The target is a putative Se/S carrier protein-like domain-containing protein from Clostridia.

Target sequence: MEDILFTFHNTHHSILAEKILLEANIPVKVMPMPEVITAGCGLCLRLPEADGLCAYHLLKSSSISPRGIYRKNSGLYVELQIETLHT

Starting antibody Fv, with heavy (HC) and light (LC) chains each numbered sequentially: VH: QITLKESGPTLVKPTQTLTLTCTFSGFSLDDVLIDVSWIRQPPGKALEWLASIFVYDFKSYNPSLKSRLTVTKDTSKNQVVLTMTNMDPVDTATYYCARSYMGVFDYWGQGTLVTVSS VL: DIQMTQSPSSLSTSVGDRVTITCRASQDIRNWLAWYQQKPGKAPKLLIYDATSLQSGVASRFSGSGSGTDFTFTISSLQPEDVATYFCQQYYEDPLTFGQGTKLEIK

Predicted structure:
């Protein structure tokens, strides 16, 4: 099962999102934003793709919208649409 | 009562490293909604955010200065330390530490003027 | 980076007048905007957060409005103690950025 990345507009949202998802027993890890997605600064969350749809809805219900969702494919990051996430 | 106070040198020569300490009281860095940030203001110019330090030692830096900045904390002393390398006269500014709630700075230290000159 | 542009850069007006200062963001920042007051030699003081919400202990003559990219700060009736520089700040997206300020004077 591949991991996906949730990105956020600012560091506060990344940290708050981690807290929300961990409290819901979703195994997230905080990591630096990959430079190929955006240069400079930022944190993102890595989580199992199987948990992606649930995580997205939990964050939305707490008024947190991810900036983007990505999957690593053959050394590249591909942006995903919420409709493509699987259970 | 929440307070923050900056301390450190007020005069630094070009190329030297600046180290500033923020001593705070009345709150702790154990809340995901709270951070301590460093912000500077050159004389007569706009405020510029430098760095923030959060719960669990998460940090964020202004990308334009990231290679020159390090922020650390000592929870036992309620202190946050900013280090800025390779100082230049354009870095002359008042340096503030401030408490942020979700990016809004509700408490500020008095600031310390740091002059960079030969 | 999100640029915050304030207008005017300076303003001179009379006690009792209505003061209006604007702030424009280079991108939509929703309502994630704060206004600060800074007197000479002092640290900024938070007046307004979330574009319209008055910080505790701040006089009711201060107000904020707007969303998206265009924001307005208003002093309904200028008092002598309001002589200061006023700044907007966005906290929607890192890096956090401030407007260049509006210097407010009397007369």
């Amino acid at each position: 099962m591949e991991d996906i990345l949730f990105t956020f507009h600012n560091t506060h949202h990344s940290i708050l999102a981690e807290k929300i998802l961990l409290e819901a027993n979703i195994p997230v890890k905080v990591m630096p934003m990959p430079e190929v997605i955006t240069a400079g600064c930022g944190l993102c969350l890595r989580l199992p793709e199987a948990d992606g749809l649930c995580a997205y809805h939990l964050l939305k219900s707490s008024s947190i919208s991810p900036r983007g969702i990505y999957r690593k494919n053959s050394g590249l990051y591909v942006e995903l649409q919420i409709e493509t996430l699987h259970t | 009562q929440i307070t923050l106070k900056e301390s450190g040198p007020t005069l630094v020569k070009p190329t030297q490293t600046l180290t500033l300490t923020c001593t705070f009281s009345g709150f702790s860095l154990d809340d995901v909604l709270i951070d301590v940030s460093w912000i500077r203001q050159p004389p007569g110019k706009a405020l510029e955010w430098l760095a923030s330090i959060f719960v669990y030692d998460f940090k964020s830096y202004n990308p334009s200065l990231k290679s020159r900045l390090t922020v650390t904390k000592d929870t036992s002393k309620n202190q946050v330390v900013l280090t800025m390398t390779n100082m230049d006269p354009v870095d002359t500014a008042t340096y503030y530490c401030a408490r942020s709630y979700m990016g809004v700075f509700d408490y500020w230290g008095q600031g310390t003027l740091v002059t960079v000159s030969s | 980076d999100i640029q915050m542009t304030q207008s005017p850069s300076s303003l001179s007006t009379s006690v009792g007048d209505r003061v209006t200062i604007t702030c424009r963001a280079s991108q939509d920042i929703r309502n994630w905007l704060a206004w600060y007051q800074q007197k000479p030699g002092k640290a900024p003081k938070l007046l307004i957060y979330d574009a319209t919400s008055l910080q505790s202990g701040v006089a009711s003559r201060f107000s904020g409005s707007g969303s998206g990219t265009d924001f307005t700060f208003t002093i309904s009736s200028l008092q002598p103690e309001d002589v200061a520089t006023y700044f907007c700040q966005q906290y929607y997206e890192d890096p956090l950025t401030f407007g260049q300020g509006t210097k407010l004077e009397i007369k």

Every structure and binding outcome here is computed, and none comes from an experiment.

## Trial 1: HC 55 and 58

Problem: In CDR-H2, HC Val55 grazes target Ile15, and HC Phe58 rests against target Ile15, Val30 and Leu43. What follows from leucine in place of Val55 and glutamine in place of Phe58?

Solution: Predicted affinity is lower, so the starting design remains the baseline. Leu55 has no lasting contact, and Gln58 keeps only Ile15. A polar amide probably suits this hydrophobic patch poorly, though either substitution could be responsible.

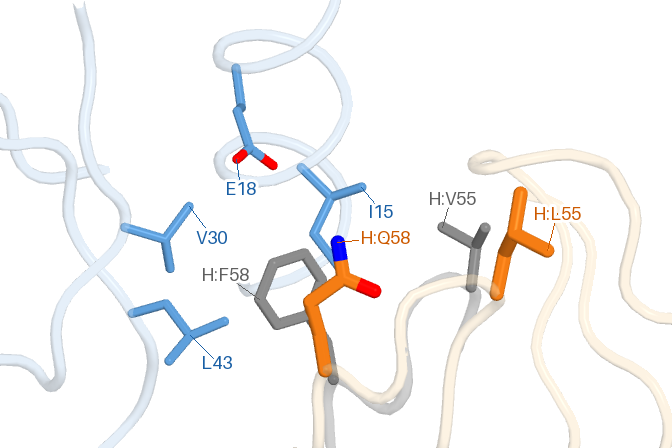
Leucine in place of HC Val55 and glutamine in place of HC Phe58, with old side chains gray, new ones orange, and target Ile15, Glu18, Val30 and Leu43 blue. The close-ups each come from a single predicted structure, whose polar contacts are dashed; some don't hold up in repeat predictions, and the text doesn't count them.

## Trial 2: LC 96

Problem: LC Leu96, in CDR-L3, makes no consistent contact with the target. Does phenylalanine in its place matter?

Solution: Predicted affinity is higher, and Phe96 joins the baseline. The ring meets target Asn10 and His12, while HC Ser100 gains a hydrogen bond to His12. The larger side chain seems to fill space that leucine leaves open.

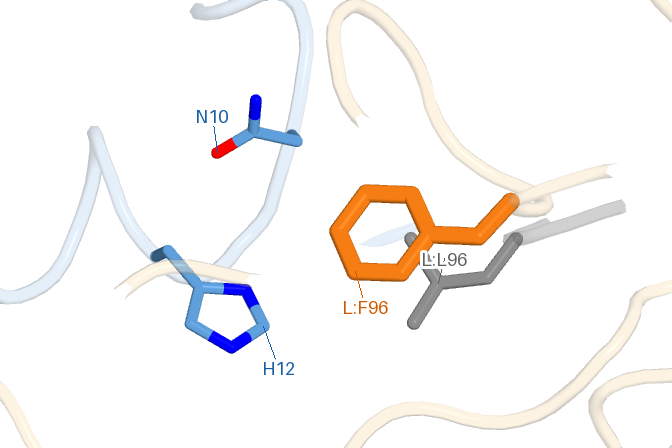
Phenylalanine in place of LC Leu96, with target Asn10 and His12.

## Trial 3: LC 32

Problem: LC Trp32, in CDR-L1, lies against target His13. What does leucine in its place do?

Solution: The variant has higher predicted affinity and becomes the baseline. Leu32 only brushes His13, so the contacts do not explain the gain.

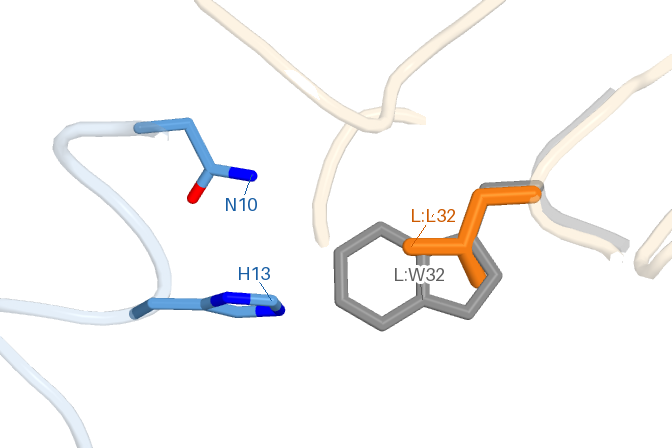
Leucine in place of LC Trp32, with target Asn10 and His13.

## Trial 4: LC 91 and 94

Problem: In CDR-L3, the backbone of LC Tyr91 hydrogen-bonds to target Asn10. LC Asp94 touches Asn10 and hydrogen-bonds to target His9 and Thr11. What about asparagine in place of Tyr91 and threonine in place of Asp94?

Solution: Predicted affinity is far lower, and both are dropped. The complex can no longer be modelled reliably, so the new contacts are unknown. Disturbed hydrogen bonding along this loop is a plausible cause.

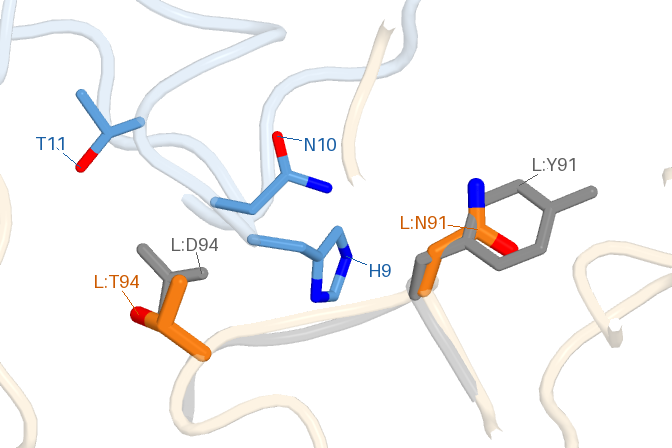
Asparagine in place of LC Tyr91 and threonine in place of LC Asp94, overlaid on the baseline pose with target His9, Asn10 and Thr11.

## Trial 5: HC 60

Problem: HC Ser60, in CDR-H2, sits against target Thr11. How does phenylalanine fare in its place?

Solution: The baseline stays, as predicted affinity is much lower. Phe60 reaches target Thr11, Cys41 and Gly42, and LC Glu93 gains a salt bridge to target Arg67, but HC Phe58 loses target Leu43. The new ring may crowd its neighbour on the hydrophobic patch.

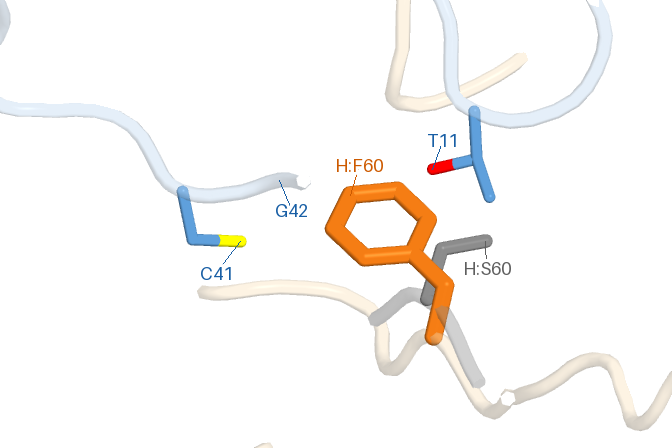
Phenylalanine in place of HC Ser60, with target Thr11, Cys41 and Gly42.

## Trial 6: HC 58 and 105

Problem: HC Phe58 covers target Ile15, Val30 and Leu43, while HC Phe105, in CDR-H3, has no regular target contact. What happens with tyrosine in place of each?

Solution: Predicted affinity is higher, and both are carried forward. Tyr58 still covers the patch and adds a hydrogen bond to target Glu18, while Tyr105 stays out of contact. LC Glu93 gains a salt bridge to target Arg67. The hydroxyl at 58 is a likely contributor, but the pair's effects are not separated.

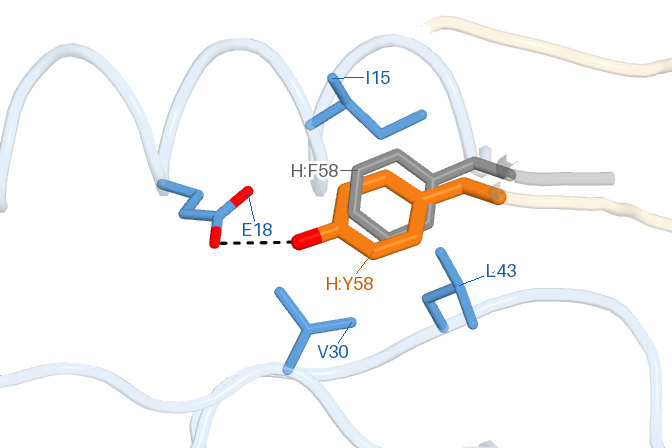
Tyrosine in place of HC Phe58, with target Ile15, Glu18, Val30 and Leu43.

## Trial 7: HC 103 and LC 30

Problem: The backbone of HC Gly103, in CDR-H3, hydrogen-bonds to target His12. LC Arg30, in CDR-L1, skims target His13 and Ser63. What comes of asparagine in place of Gly103 and tyrosine in place of Arg30?

Solution: Predicted affinity is far lower, so neither is kept. Asn103 hydrogen-bonds to target Asn10 and His12, and Tyr30 finds no stable partner. HC Leu33, Ser60 and Ser100 lose contact with target Leu16, Thr11 and His12, respectively. A side chain at 103 may push the surfaces apart, though it is not tested alone.

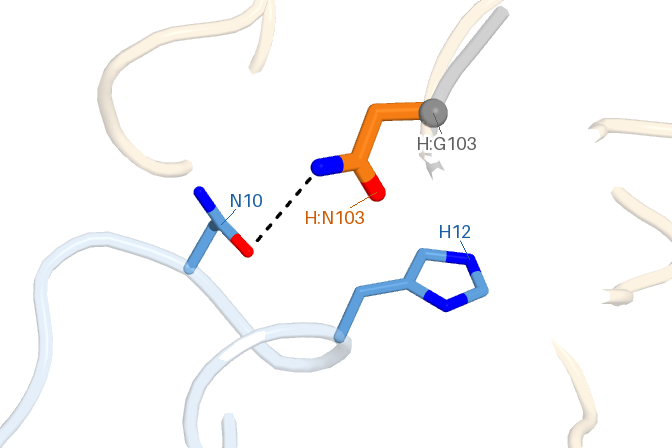
Asparagine in place of HC Gly103, with target Asn10 and His12.

## Trial 8: HC 59

Problem: HC Lys59, in CDR-H2, has no persistent target contact. Does tyrosine in its place make a difference?

Solution: Predicted affinity is about the same, and the baseline keeps lysine. Tyr59 does not engage the target either, which probably explains the indifference.

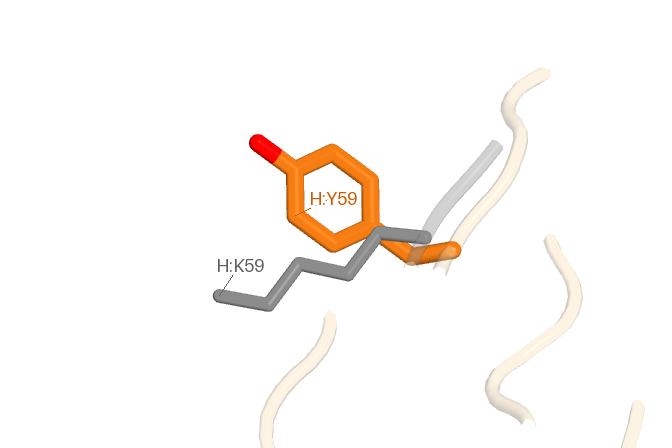
Tyrosine in place of HC Lys59, with no target residue near enough to draw.

## Trial 9: LC 93

Problem: LC Glu93, in CDR-L3, touches and hydrogen-bonds to target His9 and forms a salt bridge with target Arg67. How does tyrosine do in its place?

Solution: With lower predicted affinity, it is set aside. Tyr93 leans on both residues without the hydrogen bond or salt bridge, and HC Asp35 loses its packing against target His12. A carboxylate apparently suits this basic spot better than a ring.

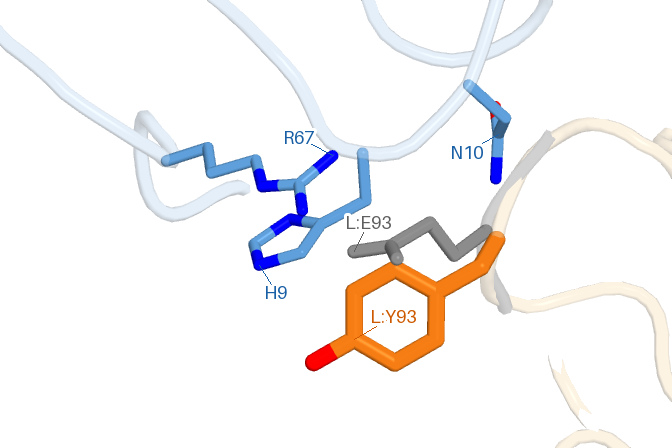
Tyrosine in place of LC Glu93, with target His9, Asn10 and Arg67.

## Trial 10: LC 30

Problem: LC Arg30 makes glancing contact with target His13 and Ser63. What if the charge is reversed, with aspartate in its place?

Solution: Predicted affinity is essentially unchanged, and arginine stays. Asp30 has no sustained contact, suggesting that charge matters little at this edge and that HC Asn103 is the likelier culprit in trial 7.

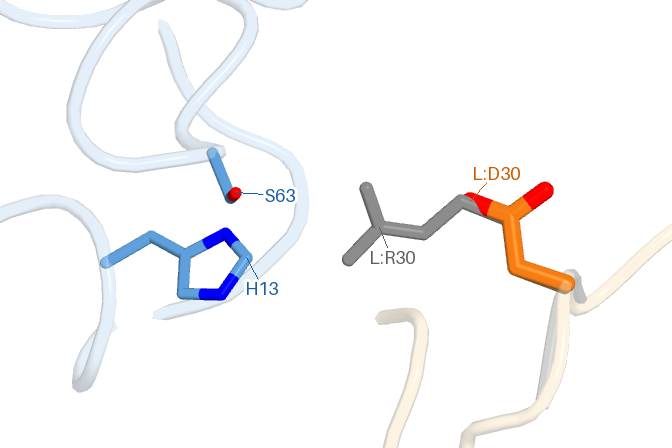
Aspartate in place of LC Arg30, with target His13 and Ser63.

## Trial 11: HC 58 and LC 96

Problem: HC Tyr58 covers the hydrophobic patch and bonds to target Glu18, while LC Phe96 meets target Asn10 and His12. What about phenylalanine in place of Tyr58 and leucine in place of Phe96?

Solution: Predicted affinity is lower, and the baseline holds. Phe58 keeps the patch but loses Glu18, Leu96 falls out of contact, and HC Met102 loses target Leu16. This agrees with trials 2 and 6, without showing what each reversal costs.

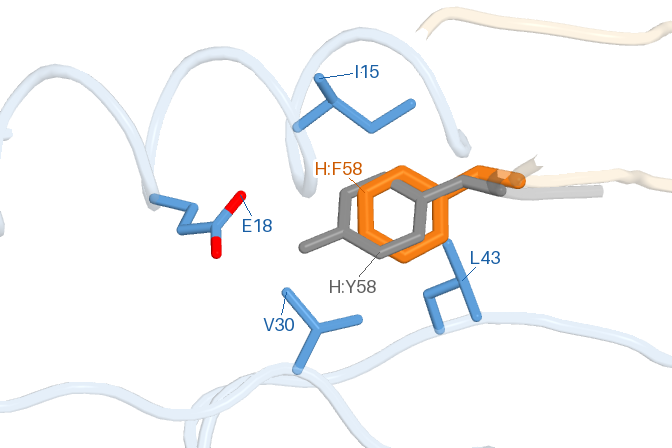
Phenylalanine in place of HC Tyr58, with target Ile15, Glu18, Val30 and Leu43.

## Trial 12: LC 91

Problem: LC Tyr91 hydrogen-bonds to target Asn10 through its backbone. What does glutamine in its place bring?

Solution: Much lower predicted affinity, so tyrosine remains. Gln91 hardly reaches Asn10. Target His12 loses its packing with HC Asp35 and its bond to HC Ser100, and target Leu16 loses HC Met102. The ring may therefore brace the neighbouring HC loops.

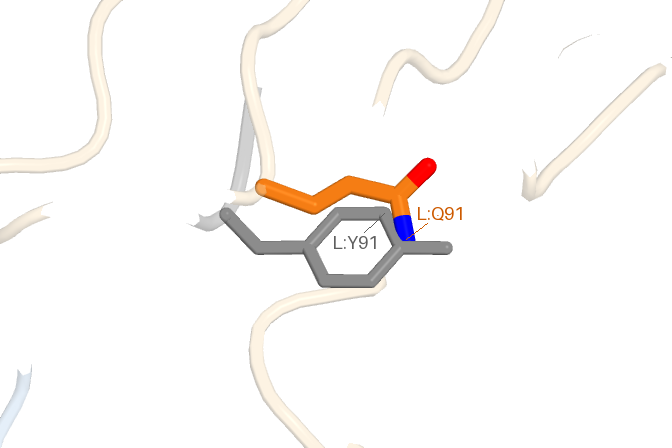
Glutamine in place of LC Tyr91, with no target residue near enough to draw.

## Trial 13: LC 94

Problem: LC Asp94 pairs backbone to backbone with target His9, touches target Asn10, and hydrogen-bonds to the backbone and side chain of target Thr11. What happens with alanine in its place?

Solution: Predicted affinity is far lower, and the baseline stands. No dependable binding arrangement emerges. This substitution comes alone, so the aspartate side chain matters, probably as an anchor on Thr11 at the start of a helix.

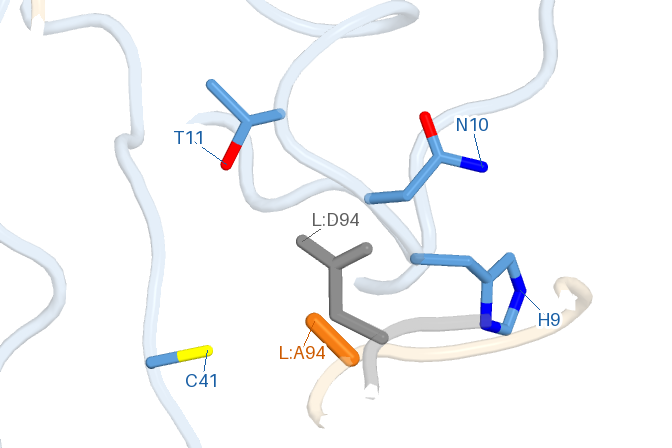
Alanine in place of LC Asp94, with target His9, Asn10, Thr11 and Cys41.

## Trial 14: HC 58

Problem: HC Tyr58 lies on target Ile15, Val30 and Leu43 and hydrogen-bonds to target Glu18. How does arginine in its place compare?

Solution: Its predicted affinity is much lower, so tyrosine is retained. Arg58 touches the same patch and forms a salt bridge with Glu18, so the contacts alone do not explain the loss. Burying a charge among hydrophobic residues may cost more than the bridge repays.

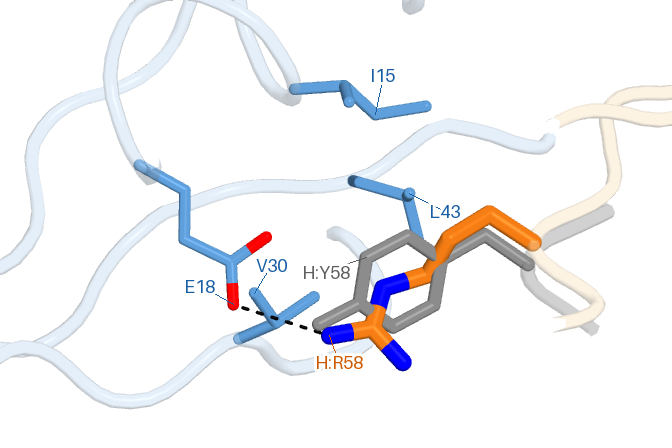
Arginine in place of HC Tyr58, with target Ile15, Glu18, Val30 and Leu43.

## Trial 15: HC 61 and LC 94

Problem: HC Tyr61, in CDR-H2, grazes target Cys41, and LC Asp94 engages target His9, Asn10 and Thr11. What follows from lysine in place of Tyr61 and methionine in place of Asp94?

Solution: Predicted affinity is far lower, and both are discarded. Lys61 still grazes Cys41. Met94 keeps the backbone bond to His9 and touches Asn10, Thr11 and Cys41, but no longer hydrogen-bonds to Thr11. HC Ser60 trades packing for a hydrogen bond to Thr11, and HC Lys66 gains a salt bridge to target Glu35. Given trial 13, the missing carboxylate is the likeliest cause.

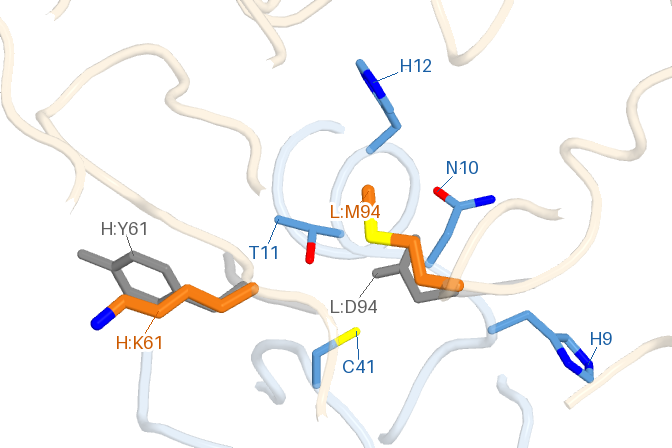
Methionine in place of LC Asp94 and lysine in place of HC Tyr61, with target His9 through His12 and Cys41.

## Trial 16: HC 60

Problem: HC Ser60 contacts target Thr11. What does isoleucine in its place do?

Solution: Predicted affinity stays roughly level, and serine is kept. Ile60 touches target Thr11, Gly42 and Leu43 with no evident benefit. The site seems to have room for a medium side chain, though not for phenylalanine.

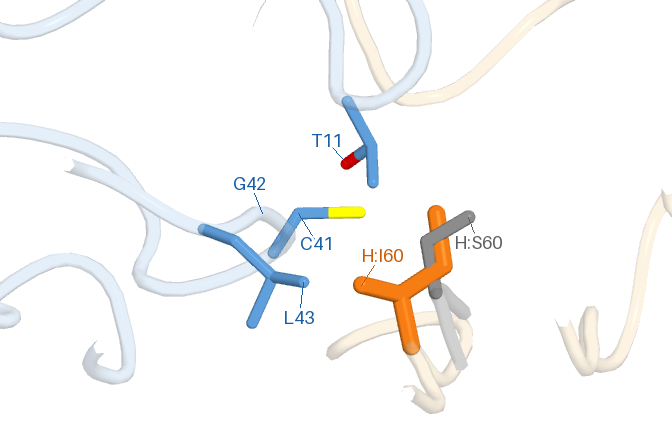
Isoleucine in place of HC Ser60, with target Thr11, Cys41, Gly42 and Leu43.

## Trial 17: HC 35

Problem: HC Asp35, in CDR-H1, sits against target His12 and hydrogen-bonds to it. What about valine in its place?

Solution: Predicted affinity is lower, leaving the baseline as it is. Val35 touches His12 but cannot supply that bond, and HC Met102 loses its His12 contact. The imidazole appears to prefer a polar partner here.

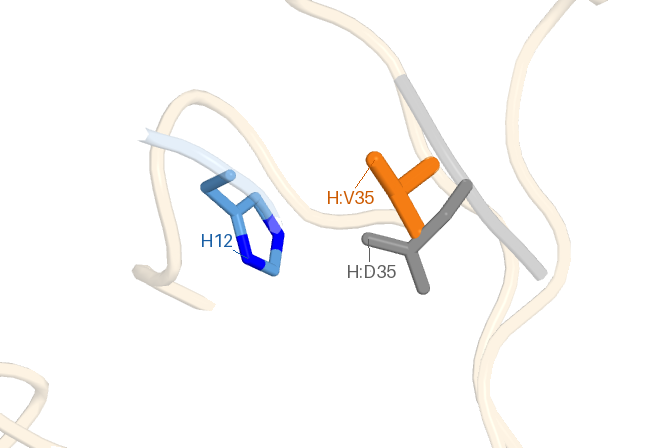
Valine in place of HC Asp35, with target His12.

## Trial 18: HC 102 and LC 96

Problem: HC Met102, in CDR-H3, spans target His12 and Leu16, while LC Phe96 meets target Asn10 and His12. How do valine in place of Met102 and isoleucine in place of Phe96 fare?

Solution: The pair gives lower predicted affinity and is not kept. Val102 retains only His12, and Ile96 loses regular contact. HC Ser100 and Gly103 lose their bonds to His12, and HC Ser60 loses target Thr11. The shorter side chains probably underfill the pocket, though their shares are unknown.

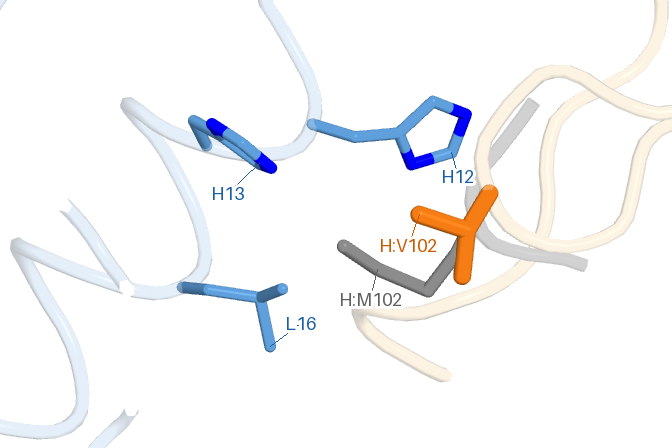
Valine in place of HC Met102, with target His12, His13 and Leu16.

## What the predictions favor

The best design is the baseline from trial 6, with far higher predicted affinity than the start. It carries HC Tyr58, HC Tyr105, LC Leu32 and LC Phe96.

Final sequence: VH: QITLKESGPTLVKPTQTLTLTCTFSGFSLDDVLIDVSWIRQPPGKALEWLASIFVYDYKSYNPSLKSRLTVTKDTSKNQVVLTMTNMDPVDTATYYCARSYMGVYDYWGQGTLVTVSS VL: DIQMTQSPSSLSTSVGDRVTITCRASQDIRNLLAWYQQKPGKAPKLLIYDATSLQSGVASRFSGSGSGTDFTFTISSLQPEDVATYFCQQYYEDPFTFGQGTKLEIK

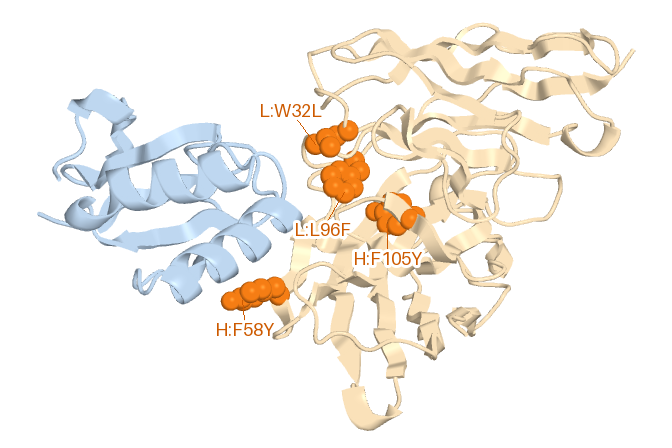
The final complex, with the target pale blue, the binder pale orange and side chains that differ from the start as orange spheres.

Along target His9 to Thr11, the predictions favor a hydrogen-bonding CDR-L3. That means aspartate at LC 94 for Thr11, glutamate at LC 93 for target His9 and Arg67, and tyrosine at LC 91, probably as a brace. LC Tyr92 also bonds here but is untested.

Around target His12, they favor a snug pocket: aspartate at HC 35, an aromatic ring at LC 96 and, on evidence from paired substitutions, methionine at HC 102 and glycine at HC 103. For target Ile15, Val30 and Leu43, they favor an aromatic at HC 58, probably tyrosine, which also reaches target Glu18. HC Val32, Leu33 and Phe54 add untested hydrophobic contacts along the target helix.

LC 30 and HC 59 tolerate change, and leucine is preferred to tryptophan at LC 32. The predictions argue against removing the interface carboxylates or the ring at LC 91, putting a flexible polar or charged residue at HC 58, or placing a bulky ring at HC 60, even when the substitution brings new contacts.